Researcher: What is the target, and where does the binder sit?

Modeller: It is the N-acetyltransferase GCN5 from Micromonosporaceae, possibly just one domain. The site covers two helices and their adjoining loops. All structures and binding effects here are computed predictions, not laboratory measurements.

Researcher: The target sequence is: MIHVRPATAADVPVIVDLLEDIERYYGNNAVLPDRASREQQAIALLFRPSPAAHVLLAVTDGHTAGLASYSLLWPAEGVTASLYLKELYIRDGYRRHGIGTRLLKHICAIAADNGYSRVEWTTDKNNPTADTFYAQLGAATNPDKTLYRVDGNTLTRLAQH

The starting minibinder is: SKLEKFLEALEEAYKIVEKYKKEGYDARIYLSEEKLSLLILFTKGEDYVVIEIKVSNGKLYFRMYSKNNPYLFEEIIEVD

Predicted structure:
């Protein structure tokens, strides 16, 4: 039986494990803080009074099989919010169980229950398996937007007075 | 000194650990003396309490919050 629940602070170790799996899946080209520092950062960001994001865990037979991480973006249509799905990840060996669909439907239910006008996410352009999955659910793309990023030395320079 | 104030706050936080352990909480402690930061996560079932101590911009912050009360305690002390 698959069930989806919000993460609690006690789940931080398994959340960090899943984030490590995600990092390896997309490549490992950054110097990471040590494990204790990453757990501390997750606690401080997810379980503070104004959390930076919310995490759902998919659990089957006592094992954590997947994770969804989402945040709110404001404004959206009708002075509502957009629910931004930053990460949707299913562990290897659990993909044939429909867990990705369960997590995404749970996210959409949260948005509907709270009166948010949409759920949004991005994916890599060369990912036809994911594109097929999302298209079969009825998701549409928005080609009218460009994602800009400032990081590293540019961020530091622009942050100066 | 920043270090002396941080160590005083750390002693206060560890006294709180003993109280929460008597009440059946597990405690996870995340200490960095290099960064002058401490986070303690208390958990009991789905309940949690956090103590956070950090030194930033010439100030020491001592904060305590829980799942159901974001404003259990806050103290800010000048350290420069």
């Amino acid at each position: 039986m698959i069930h989806v629940r919000p993460a609690t602070a006690a789940d931080v170790p398994v959340i960090v494990d899943l984030l490590e799996d995600i990092e390896r899946y997309y490549g490992n080209n950054a110097v990471l803080p040590d494990r204790a520092s990453r757990e501390q950062q997750a606690i401080a960001l997810l379980f503070r009074p104004s959390p930076a994001a919310h995490v759902l865990l998919a659990v089957t037979d006592g094992h954590t099989a997947g994770l969804a991480s989402y945040s709110l973006l404001w404004p959206a249509e009708g002075v509502t919010a957009s629910l931004y799905l930053k990460e949707l990840y299913i562990r290897d060996g659990y993909r044939r169980h429909g867990i990705g669909t369960r997590l995404l439907k749970h996210i959409c239910a949260i948005a509907a229950d709270n009166g948010y006008s949409r759920v949004e996410w991005t994916t890599d352009k060369n990912n036809p398996t994911a594109d097929t999955f999302y298209a079969q659910l009825g998701a549409a793309t928005n080609p009218d937007k460009t994602l800009y990023r400032v990081d590293g030395n540019t961020l530091t320079r622009l942050a100066q007075h | 000194s920043k270090l002396e104030k941080f160590l005083e706050a750390l002693e206060e936080a560890y006294k709180i650990v003993e109280k929460y352990k008597k009440e059946g909480y597990d405690a996870r402690i995340y200490l960095s003396e290099e960064k002058l930061s401490l986070l303690i996560l208390f958990t009991k079932g789905e309940d949690y309490v956090v103590i956070e101590i950090k030194v930033s911009n010439g100030k020491l912050y001592f904060r305590m919050y829980s799942k159901n009360n974001p404003y259990l305690f806050e103290e800010i002390i000048e350290v420069d």

Would changing the binder's Y to Q at position 65 improve our hit?

Modeller: No, it is a large predicted setback. Y65 on strand 4 rests against target R48 and P49, whereas the variant has no reliable placement. That loop probably needs a broad ring, which glutamine lacks.

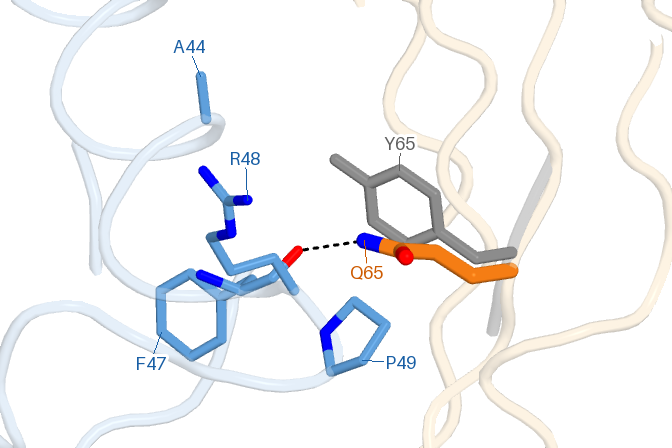
Y to Q at position 65, with the old side chain gray, the new one orange and target A44, F47, R48 and P49 blue. Here and below, any dashes link polar atoms that lie close in one sampled model; only those that persist from model to model count as bonds in the text.

Researcher: Is E to D at position 46 an upgrade over the incumbent?

Modeller: No, it is predicted to be a sideways move. The shorter loop residue only grazes target T8, where glutamate packed, while binder T43 picks up target A9. We keep the starting design.

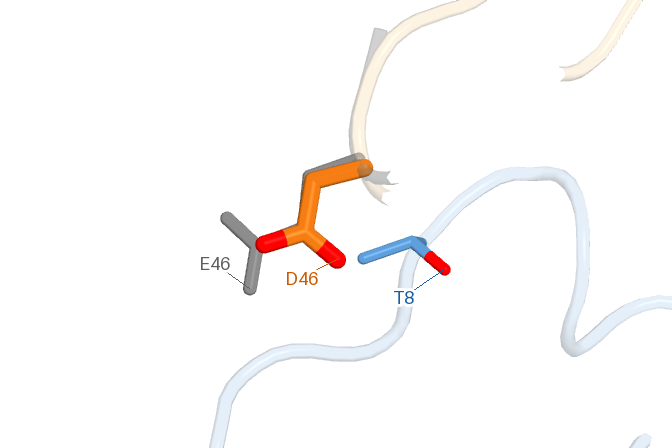
E to D at position 46, beside target T8.

Researcher: What affinity change is expected from R to G at position 28, Y to M at 30 and P to D at 70?

Modeller: A large predicted decrease, with no dependable pose. The mutations remove R28's salt bridge to target E39, Y30's hydrogen bond to the same residue, and the P70 ring that meets target P49. Any could contribute.

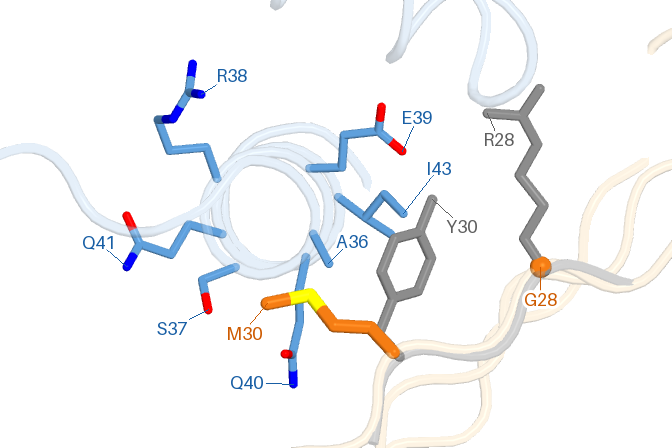
R to G at position 28 and Y to M at 30, overlaid on the earlier pose near target E39, Q40 and I43.

Researcher: L to M at position 39, E to D at 46 and Y to W at 65: gain, loss or wash?

Modeller: A predicted gain, and our new incumbent. On strand 2, M39 keeps target Q40 and I43 but loses A44, while D46 again only brushes T8. W65 still lies against target R48 and trades P49 for a hydrogen bond to the F47 backbone, plausibly through its indole NH. Binder Y48 adds packing and a backbone hydrogen bond with target R48. Tryptophan is a tempting explanation, but nothing isolates it.

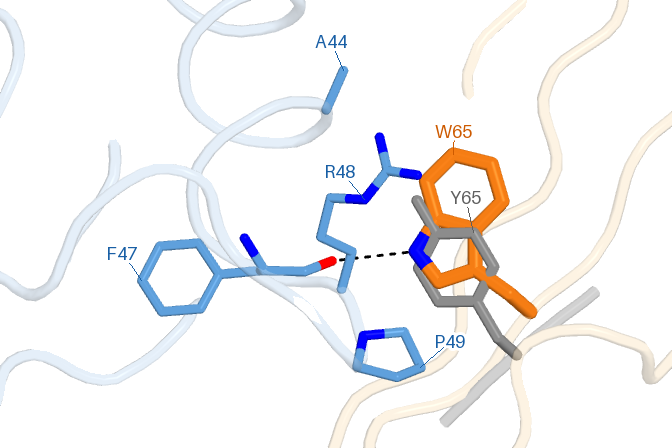
Y to W at position 65, near target F47, R48 and P49.

Researcher: How does S to N at position 66 affect complex formation?

Modeller: It is predicted to favour it, and we carry it forward. Serine skims target P49, and asparagine skims both R48 and P49. Binder Y48 also regains a hydrogen bond to the target's F47 backbone, so the benefit may be indirect, through the shape of the binder's loop.

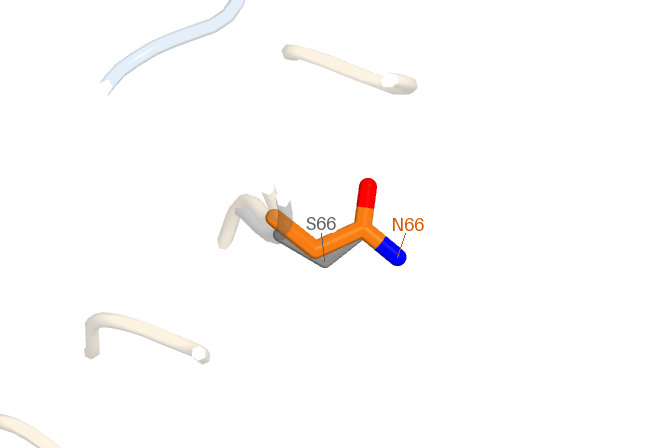
S to N at position 66, with no target residue close enough to draw.

Researcher: Choose a label for M to H at position 39, K to D at 67 and N to F at 68: beneficial, detrimental or neutral?

Modeller: Strongly detrimental in the prediction, which finds no convincing complex. A rigid, polar histidine may fit poorly where methionine meets target Q40 and I43. K67 and N68 only graze the target loop around P49, but the charge reversal or added bulk could also matter.

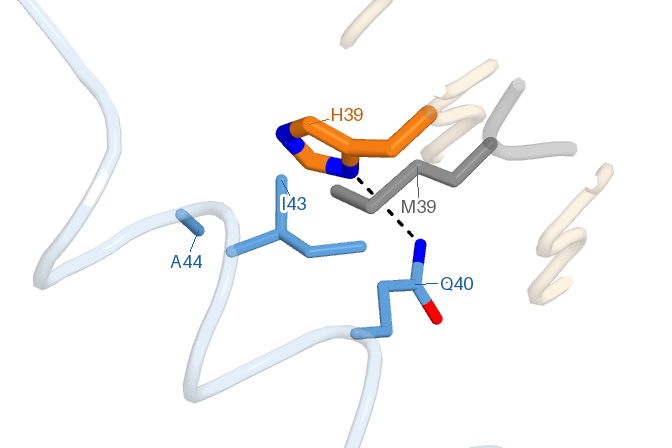
M to H at position 39, facing target Q40, I43 and A44.

Researcher: Would Y to G at position 30 improve our hit?

Modeller: No, it is a lateral change in predicted binding, so Y30 stays. On strand 1, it covers target A36, E39, Q40 and I43 and hydrogen-bonds to E39. Glycine offers just a backbone hydrogen bond to Q40. New links from binder R28 to target E39 and binder S32 to target D34 may compensate, although R28 nears the like-charged target R35 and binder K35 releases target S37.

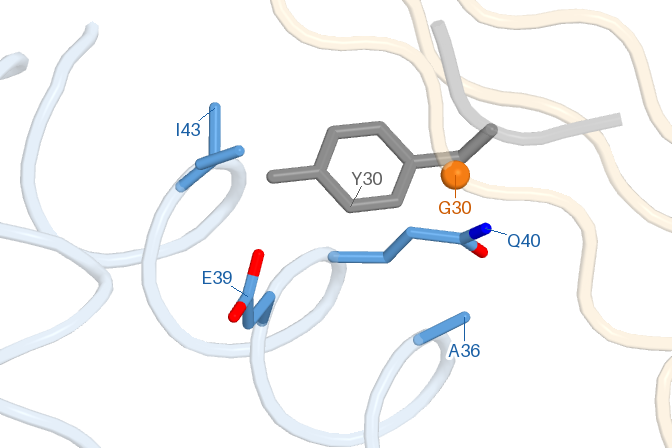
Y to G at position 30, opposite target A36, E39, Q40 and I43.

Researcher: Is E to R at position 75 an upgrade?

Modeller: No, the prediction is a sideways move, and we leave it. Neither side chain on strand 5 makes lasting contact with the target, which probably explains the indifference to charge.

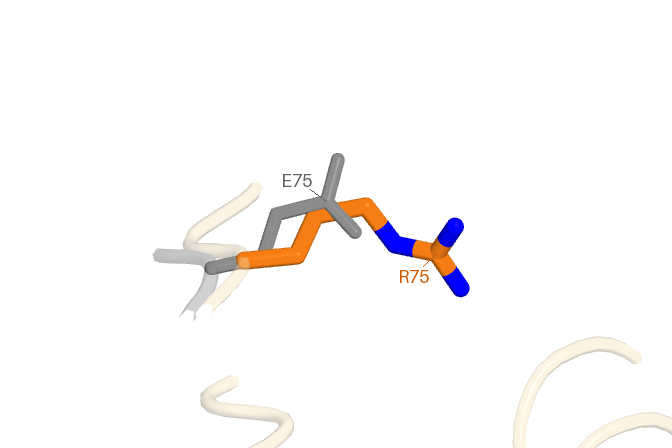
E to R at position 75, with no target residue close enough to draw.

Researcher: What affinity change is expected for L to M at position 41?

Modeller: A predicted decrease. Both side chains on strand 2 touch target A9 and I43, but binder Y30 shifts toward target V12, losing its A36 and Q40 packing and exchanging its E39 hydrogen bond for a backbone one to Q40. Branched leucine may seat the sheet better on this hydrophobic patch.

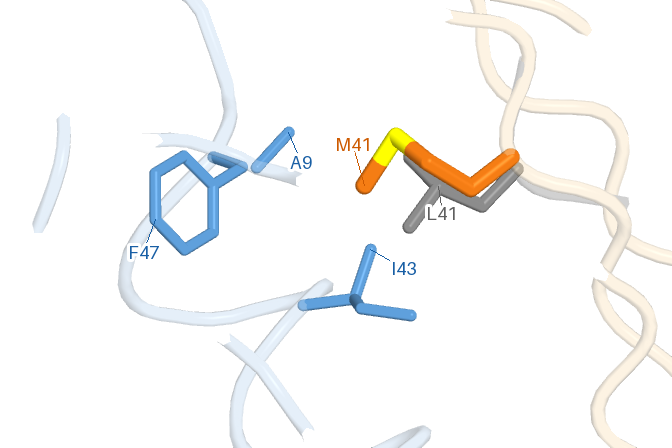
L to M at position 41, near target A9, I43 and F47.

Researcher: Quick check on K to Y at position 35: gain, loss or wash?

Modeller: A predicted loss. The loop lysine hydrogen-bonds to target S37, while tyrosine finds no stable partner. The lost bond may contribute, or a bulky ring may simply suit this loop less.

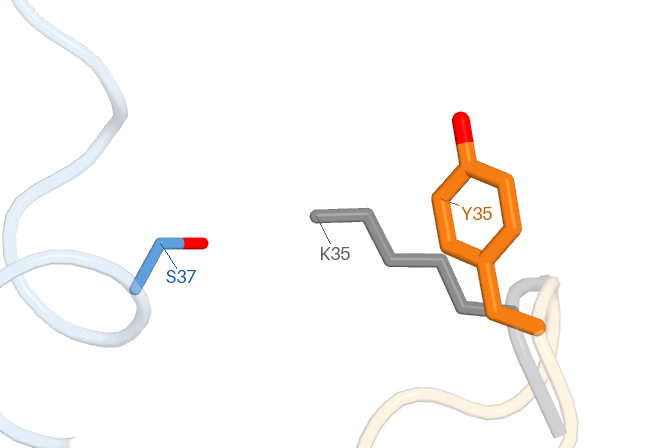
K to Y at position 35, beside target S37.

Researcher: How do L to E at position 3, Y to N at 71 and F to K at 73 affect complex formation?

Modeller: They are predicted to favour it, making this variant the incumbent. Contacts don't explain why. These positions, in the helix, a loop and strand 5, hold no steady target contact before or after. The hydrogen bonds from binder K35 to target S37 and binder Y48 to target F47 even disappear, so neither looks essential. More polar side chains might benefit the binder's own fold.

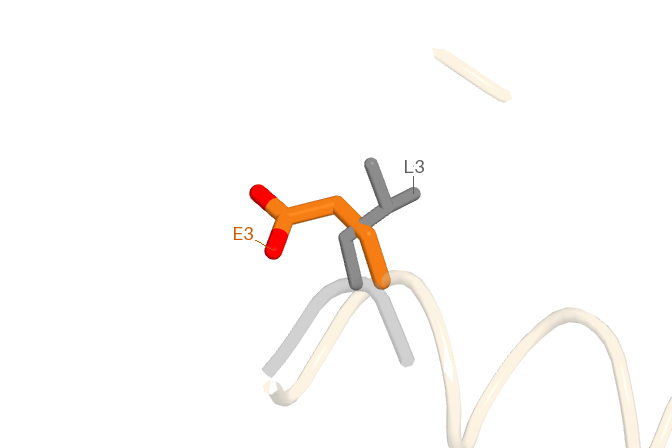
L to E at position 3, with no target residue close enough to draw.

Researcher: On this background, is E to R at position 75 beneficial, detrimental or neutral?

Modeller: Neutral in the prediction. The position still doesn't engage the target, and glutamate stays.

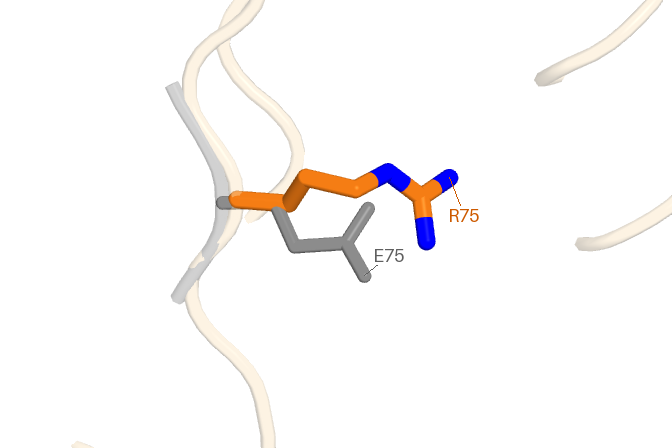
E to R at position 75, with no target residue near enough to show.

Researcher: Would Y to Q at position 48 improve our hit?

Modeller: No, it is a severe predicted setback, leaving no trustworthy pose. Binder Y48 on strand 3 packs against target A9, F47 and R48 and hydrogen-bonds to the R48 backbone. Glutamine can form hydrogen bonds too, but presumably lacks the reach and aromatic surface needed.

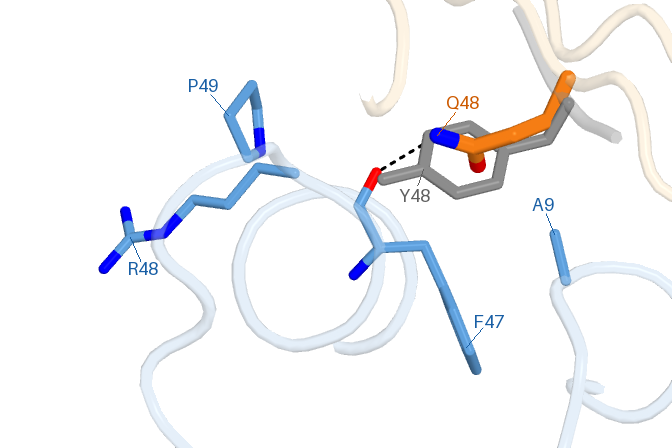
Y to Q at position 48, near target A9, F47, R48 and P49.

Researcher: Is the variant with S to N at position 37, F to L at 42 and Y to K at 61 an upgrade?

Modeller: No, it is a steep predicted downgrade, with no settled placement. None of these binder strand residues holds the target in the incumbent, so contacts give no explanation. Losing two aromatics might undermine the fold supporting the binding face.

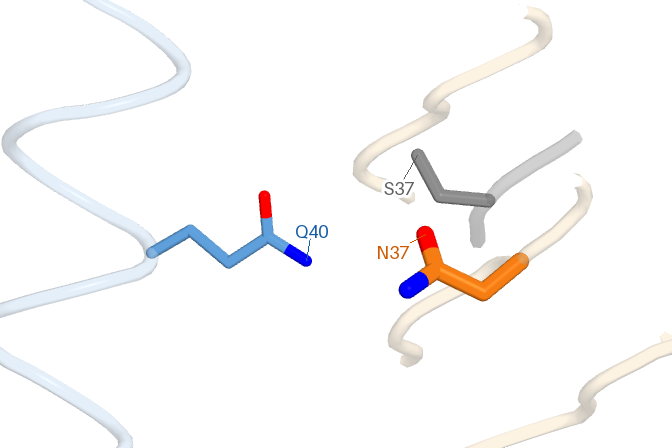
S to N at binder position 37, near target Q40.

Researcher: What affinity change is expected from Y to Q at position 30, L to Y at 41 and N to E at 69?

Modeller: A large predicted decrease, without a credible pose. N69 only brushes target P49, and Y30 tolerates glycine, so I suspect tyrosine crowds the space L41 fills by target A9 and I43. The combined mutations can't confirm that.

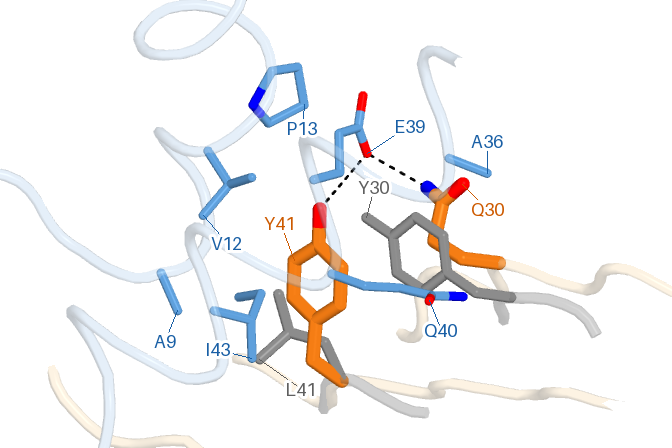
Y to Q at position 30 and L to Y at 41, near target A9, E39, Q40 and I43.

Researcher: Y to H at position 30, V to I at 50 and K to V at 67: gain, loss or wash?

Modeller: A heavy predicted loss, with the binder's placement unresolved. V50 on strand 3 meets target I43, where isoleucine could be too large. Histidine might also fit poorly by target E39, or valine distort the binder's loop. The blame can't be divided.

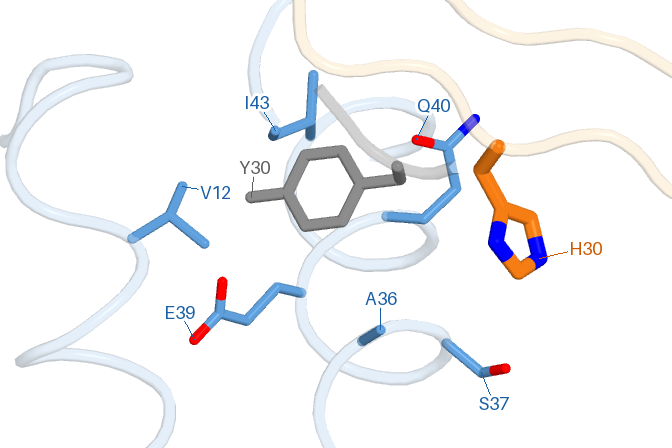
Y to H at position 30, opposite target A36, E39, Q40 and I43.

Researcher: Which design comes out best?

Modeller: The incumbent carrying E3, M39, D46, W65, N66, N71 and K73. Its modelled interface is confident, and it is predicted to bind far better than the start: SKEEKFLEALEEAYKIVEKYKKEGYDARIYLSEEKLSLMILFTKGDDYVVIEIKVSNGKLYFRMWNKNNPNLKEEIIEVD

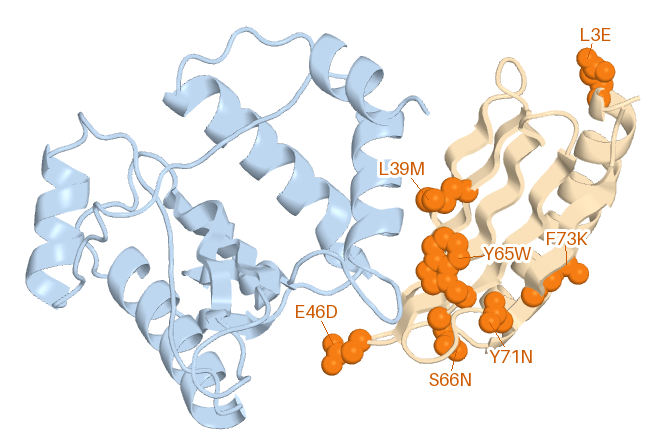
The final complex, with the target pale blue, the binder pale orange and the changed side chains as orange spheres.

Researcher: So what does this target want?

Modeller: The predictions favour aromatics at binder positions 48 and 65, tyrosine and tryptophan in the best design, which pack against the target's F47 to R48 stretch and hydrogen-bond to its backbone. Beside them, binder M39, L41 and V50 give a nonpolar cover for target I43, T43 meets target A9 and A10, and P70 meets target P49. Binder Y30 makes broad contact but can give way to glycine. Asparagine is favoured at 66, as is the polar set at 3, 71 and 73 taken together.

The predictions disfavour glutamine at 48 or 65, methionine at 41 and tyrosine at 35. They also suggest caution with bulkier residues against target I43 and with removing aromatics that may support the fold, though that evidence comes only from combined mutations.